# Reading the interface between a minibinder and DcuR

Target, the DNA-binding transcriptional activator DcuR from Arenibacter (possibly one domain of it): MTYRLLQIDDDPVILFLHDKLLSKYTNSKIGQFENGKLVLDYILQNKDPNKHFMLLLDINMPVMNGWEFMDEISNYELKNNIKAIILTSSADNTDLKKSKTYPNVVNYIQKPLTREKIEKIPLLMKYLELTE

Starting minibinder, 71 residues: SMNLTLRQVKQFIAAIEPLLVVAIRNVKDAREQGASREVIINHEQIQEHLEEGLADLYEKRKRMIAAGATN

Co-folded model of the target and the binder:
Amino acid sequence: MTYRLLQIDDDPVILFLHDKLLSKYTNSKIGQFENGKLVLDYILQNKDPNKHFMLLLDINMPVMNGWEFMDEISNYELKNNIKAIILTSSADNTDLKKSKTYPNVVNYIQKPLTREKIEKIPLLMKYLELTE
Amino acid sequence: SMNLTLRQVKQFIAAIEPLLVVAIRNVKDAREQGASREVIINHEQIQEHLEEGLADLYEKRKRMIAAGATN
Repeated sequence: MTYRLLQIDDDPVILFLHDKLLSKYTNSKIGQFENGKLVLDYILQNKDPNKHFMLLLDINMPVMNGWEFMDEISNYELKNNIKAIILTSSADNTDLKKSKTYPNVVNYIQKPLTREKIEKIPLLMKYLELTE
Repeated sequence: SMNLTLRQVKQFIAAIEPLLVVAIRNVKDAREQGASREVIINHEQIQEHLEEGLADLYEKRKRMIAAGATN
């Protein structure tokens, strides 16, 4: 079994800042993708029943947004290999309610990430420890 | 651990410096308004992470300029 943590966000400054923070918890490189299409292509090229991905997934991205991405993975029998934590800039409950309609969404975090937010999610801490 | 060009390092510094100014103000405002401990800690951690990111970028810029990198 292999575990990988991936960041998906169209803002390169956010990717940089979150990489710095997350790297305090792992010595492994964390994958970074600018939109849902790029990460979908990567996952499909690395499709393997023994590979598991945790996604830190921004919703509002160009090309393929986070919801469009989540819809697409249901077409490829990836539900057992992919878990997502939704990252949002919004405090309203619309995205929270929508996130609950996706069984692969395991948590929902308002950006930015902080040490406290990361440490409160045991599954994320597991992926940080086990990521290769 | 990002492989950044000097231009990208300068762009990230320019983007993060005003965010740090806001983050410092948010911590001060939260303390003065008597916000909950959880709210204050959240603001403090944001400020800390911005400071750490900038420190890394300042060091990268210094090393890249010393190595002869240009825009």

The site on the target has a hydrophobic patch made of the helical residues P12, V13, L15, F16, L17 and L21, bordered by the charged D19, K20 and K24. A loop from P112 to T114 extends it and leads into a helix bearing R115, E116 and K120. The binder meets this surface with its N-terminal loop and two helices.

Nothing here is measured: the structures are predicted, and the effect of each replacement is inferred from how the computed interface is rated. Each variant is built on and compared with the best design so far, which I call the template.

## Helix 2 and the target's lysines

Honestly, the D56A variant looks like a step backward in the prediction. Binder D56, on helix 2, lies against target K20 and forms a salt bridge with it. Alanine has no charge and hardly reaches the lysine. A hydrogen bond appears between binder N42 and target T114, but it apparently does not make up for the lost ion pair.

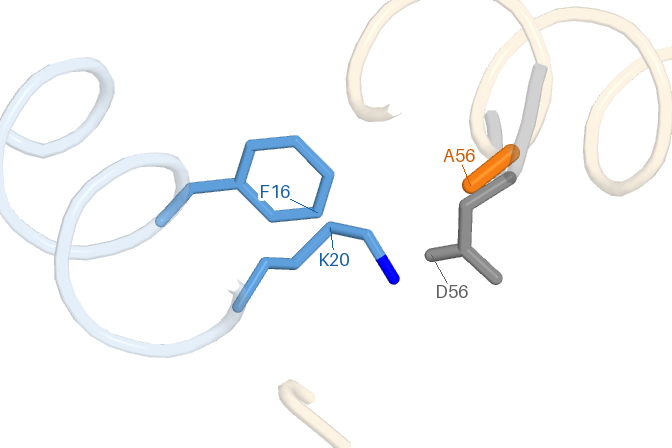
D56A beside target F16 and K20, with the old side chain in gray, the new one in orange and the target's residues in blue. In every panel, a dashed line is a polar contact in that particular model; the discussion ignores those that don't recur across predictions.

According to the prediction, the E52Q variant binds the target worse than the template. Binder E52, a turn earlier on helix 2, forms a salt bridge with target K24. Glutamine has nearly the same shape and still hydrogen bonds to that lysine, so the missing charge is the likely cost. New contacts from binder N42 to target T114 and E116, and from binder H49 to target K20, do not rescue it.

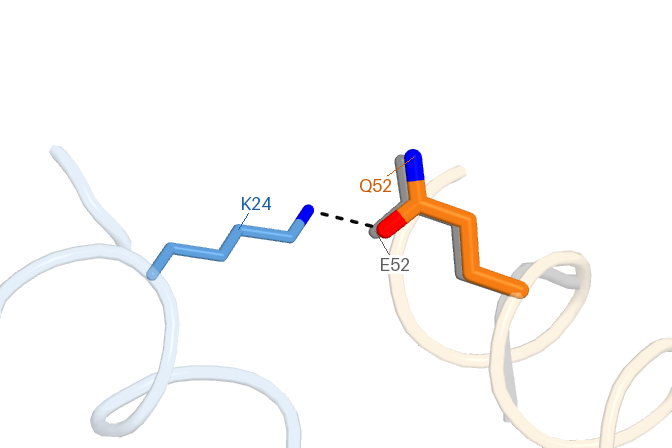
E52Q shown with target K24.

## Around target F16

The sequence containing L57P is predicted to bind the target far more loosely. Binder L57 rests against target F16 from helix 2. With proline there, the binder cannot be placed reliably on the target, so there are no new contacts to read. Proline lacks the backbone NH that a helix needs for hydrogen bonding, and the damage probably extends to the shape of the helix itself.

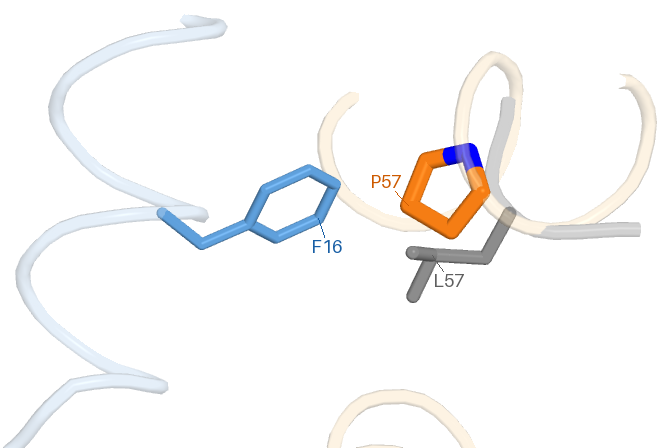
L57P near target F16, with the variant laid onto the template's pose.

What happens to predicted binding with M2D is that it stays about where it was. Binder M2, in the N-terminal loop, touches target L15, F16 and Q32, whereas aspartate finds no lasting partner. Contacts from a presumably mobile chain end may simply be worth little. The starting design remains the template.

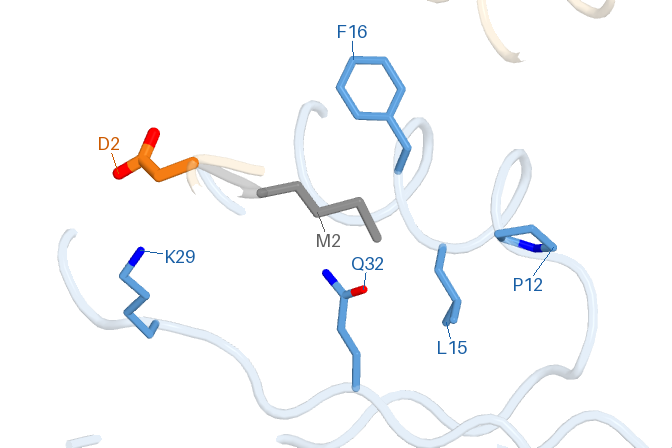
M2D among target P12, L15, F16, K29 and Q32.

## Helix 2 across the hydrophobic patch

Binding is computed for L50Y, and the replacement helps. Binder position 50, on helix 2, sits against target L17 as either leucine or tyrosine. The larger aromatic ring may fill the space there more completely, but the partner is the same and the contacts alone do not explain the gain. L50Y goes into the template.

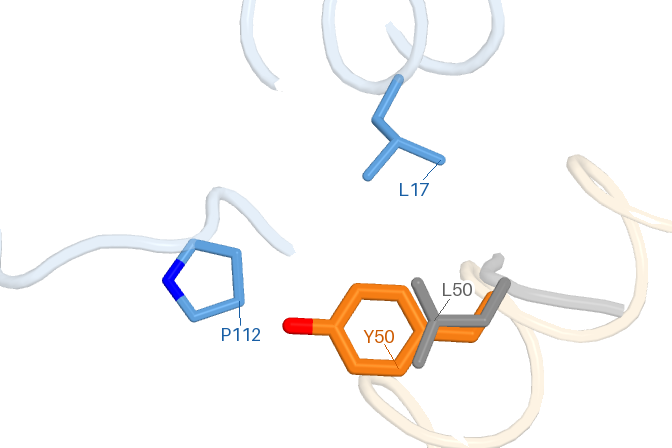
L50Y shown with target L17 and P112.

If K60R is made, binding is expected to improve. Binder K60, farther along helix 2, has no consistent contact with the target, and arginine only grazes target F16. The salt bridge between binder D56 and target K20, present at the start but missing from the L50Y template, also returns. The benefit could therefore be partly indirect, through how this stretch of helix settles. K60R is carried forward with L50Y.

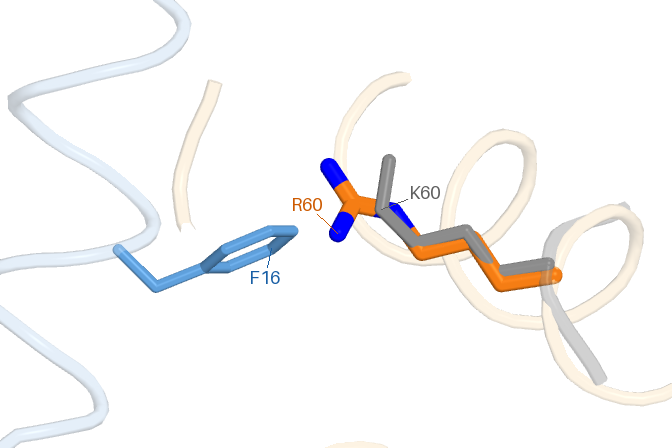
K60R shown with target F16.

Honestly, the H49L variant looks like an improvement in the modelled complex. In the template, binder H49 on helix 2 touches target L17 and L21 and hydrogen bonds to the backbone of L17. Leucine gives up that bond, keeps both nonpolar partners and also reaches target P112. My reading is that a spot lined by leucines and a proline suits an aliphatic side chain better than a polar ring. The template is now H49L/L50Y/K60R.

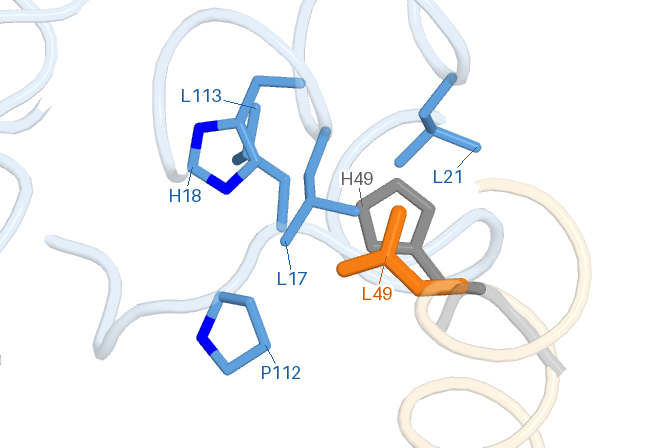
H49L among target L17, H18, L21, P112 and L113.

## The N-terminus

According to the prediction, the S1F variant binds much like the template. Binder S1 only brushes target D19. Phenylalanine hydrogen bonds to that aspartate through its backbone, which needs no particular side chain, and the ring gains no packing partner. Serine stays.

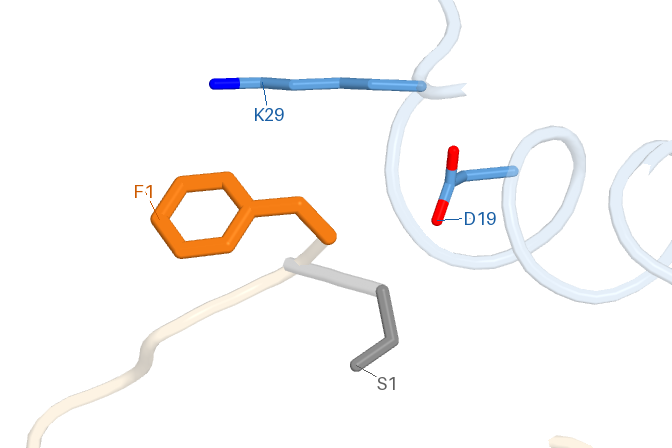
S1F near target D19 and K29.

## The target-facing side of helix 2

The sequence containing G53V is predicted to bind the target more loosely. Binder G53 makes only glancing contact with target F16, L17 and K20, and valine presses against all of them. Binder A15 and R60 also settle onto target V13 and F16, respectively. However, binder L49 loses target L17 and L21, and binder D56 loses target F16. The branched side chain seems to act as a wedge, gaining contacts of its own while shifting its neighbours off theirs. The template keeps glycine.

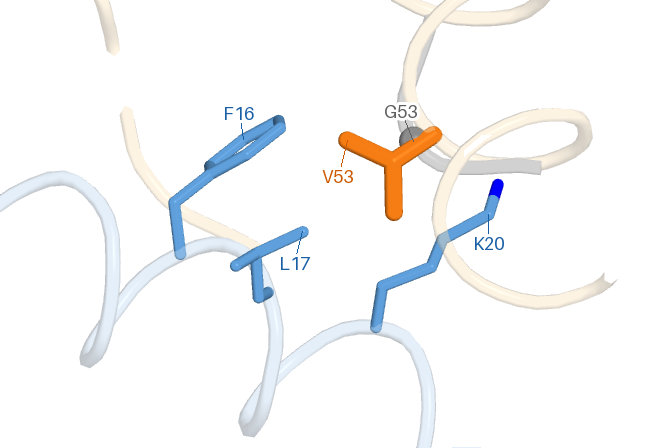
G53V facing target F16, L17 and K20.

What happens to computed binding with Q45G is that it hardly moves. Binder Q45 looks busy: it lies along target T114, R115 and E116, hydrogen bonding to T114 and to the backbone of R115 and E116. Glycine retains only a faint touch on T114. Elsewhere, binder I41 meets target E116, and binder E38 loses its salt bridge to target K120. The contacts do not explain why so much can go at no clear cost, although hydrogen bonds often yield little net gain when water can make them too. Q45 is retained.

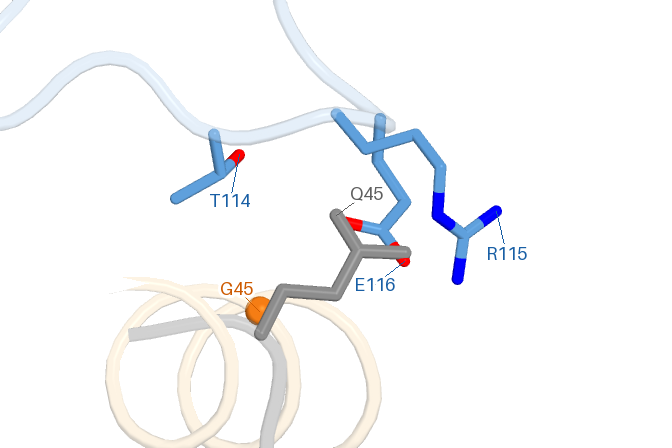
Q45G beside target T114, R115 and E116.

## Helix 1 and the N-terminal loop

Binding is modelled for F12Y, which neither helps nor hurts noticeably. Binder F12, on helix 1, covers target P12, V13 and F16, and tyrosine covers the same residues. Binder M2 meanwhile trades target L15 for Q32. The added hydroxyl appears to be tolerated without finding a job, and the template is unchanged.

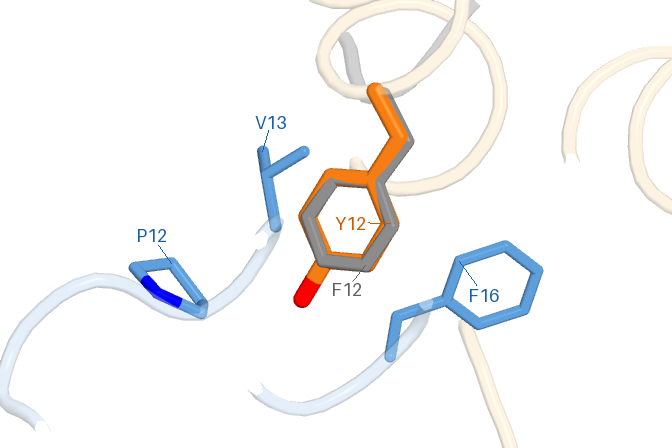
F12Y against target P12, V13 and F16.

If M2D is made again, now on the H49L/L50Y/K60R template, predicted binding is essentially untouched. This time the aspartate forms a salt bridge with target K29 in place of methionine's contacts with target L15 and F16. That could be an even trade, but M2D is also neutral on the starting design without the bridge, so more likely this position contributes little either way.

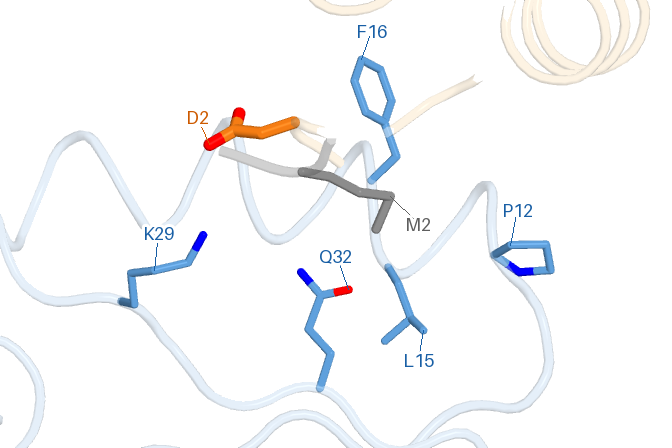
M2D on the H49L/L50Y/K60R template, with target P12, L15, F16, K29 and Q32.

Honestly, the F12L variant looks like a wash in the prediction. Leucine reaches target P12, V13 and F16 just as phenylalanine does, while binder M2 moves from target L15 to D19 and Q32. Taken with F12Y, this suggests that a sizeable hydrophobic group is enough at binder position 12 and that it need not be aromatic.

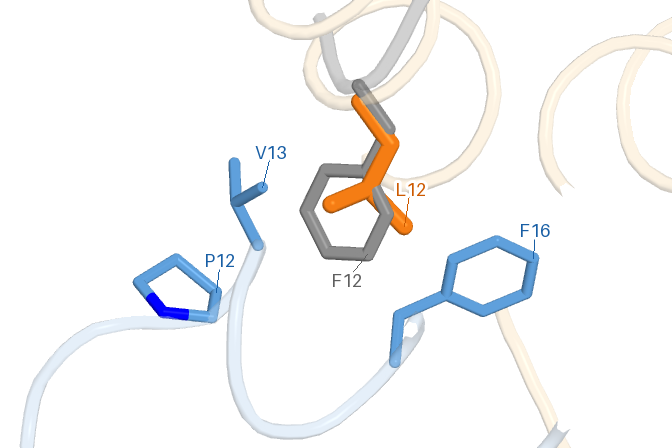
F12L against target P12, V13 and F16.

According to the prediction, the M2V variant binds about as well as the template. The shorter valine leaves target L15 and F16 and leans on target D19. Methionine, aspartate and valine differ widely in chemistry yet fare alike, which again points to a permissive loop position. The template keeps both M2 and F12.

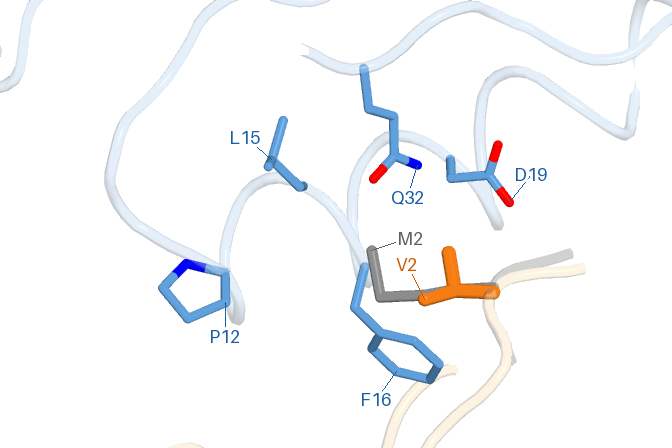
M2V among target P12, L15, F16, D19 and Q32.

## The rim of the site

The sequence containing D56E is predicted to bind with roughly unchanged tightness. On helix 2, glutamate preserves both the packing against target F16 and K20 and the salt bridge to K20. Set beside the loss with D56A, this suggests that the carboxylate matters and its exact reach does not, perhaps because lysine is flexible enough to adjust. D56 stays.

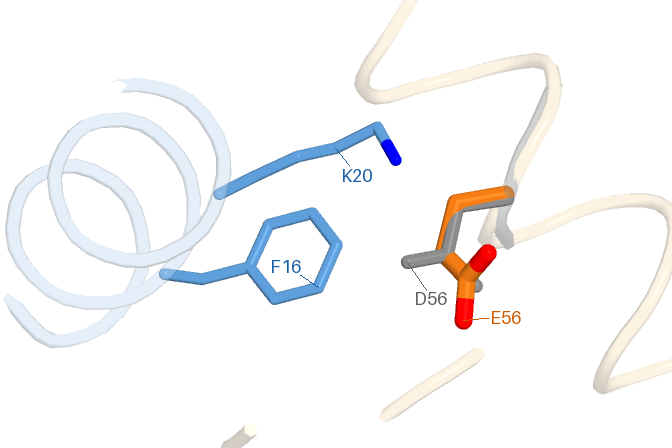
D56E beside target F16 and K20.

What happens to modelled binding with A15S is that it stays put. Binder position 15, on helix 1, just skims target V13 as either alanine or serine. With so little contact, a small polar group probably has nothing much to disturb or to gain. Alanine is kept.

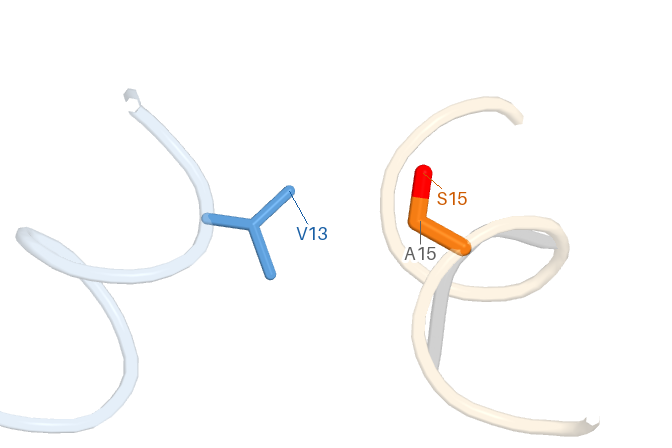
A15S shown with target V13.

Binding is computed for E38W, which makes no real difference. Binder E38, early in helix 2, forms a salt bridge with target K120, whereas tryptophan lies against target E116. The new packing may offset the lost charge pair, but the same bridge also vanishes in Q45G without a clear penalty, so it is probably a minor one. E38W is not carried forward.

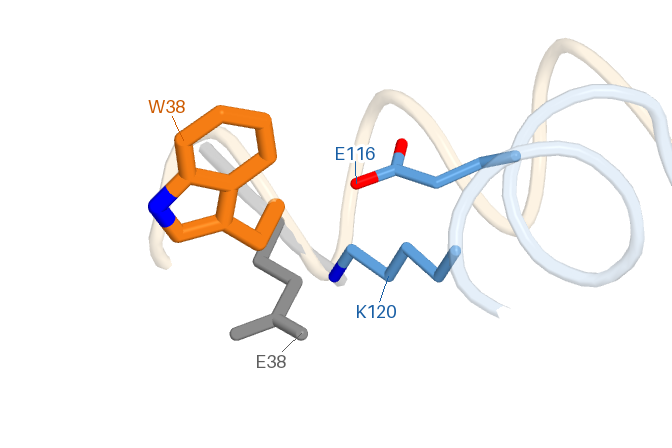
E38W near target E116 and K120.

## The interface as a whole

The best design of the series is H49L/L50Y/K60R. It ranks far above the starting design in the predictions, and its interface is modelled with confidence.

Final sequence: SMNLTLRQVKQFIAAIEPLLVVAIRNVKDAREQGASREVIINHEQIQELYEEGLADLYERRKRMIAAGATN

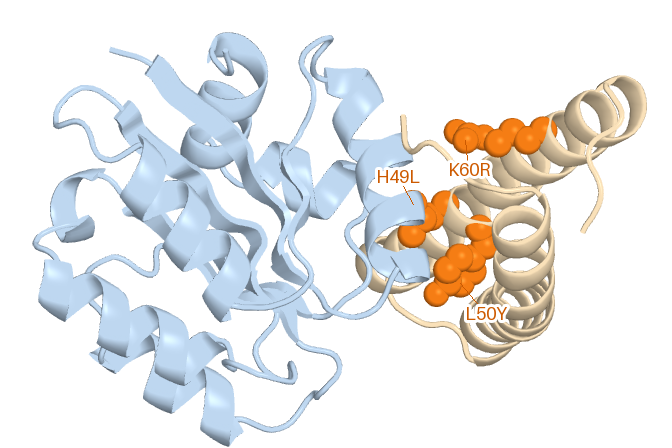
The whole final complex, with the target in pale blue, the binder in pale orange and the side chains that differ from the start (H49L/L50Y/K60R) as orange spheres.

The predictions favor an intact helix 2 lying close against target F16, L17 and L21. On the binder, that means leucine over histidine at 49, tyrosine over leucine at 50, and glycine over valine at 53, where there seems to be little room. Binder L57 rests on target F16, and arginine is preferred to lysine at nearby position 60. Beside this core, the predictions favor acids facing the target's lysines: glutamate at binder position 52 for K24, and either aspartate or glutamate at 56 for K20.

On helix 1, phenylalanine, tyrosine and leucine all serve at position 12. Binder L4 and I16 also touch the hydrophobic patch, but no variant tests them. Binder positions 1, 2, 15, 38 and 45 tolerate the replacements tried, even where the original contacts look impressive. What the predictions disfavor is removing the negative charge at 52 or 56, crowding position 53 with a branched side chain and, above all, putting a proline into helix 2 at position 57.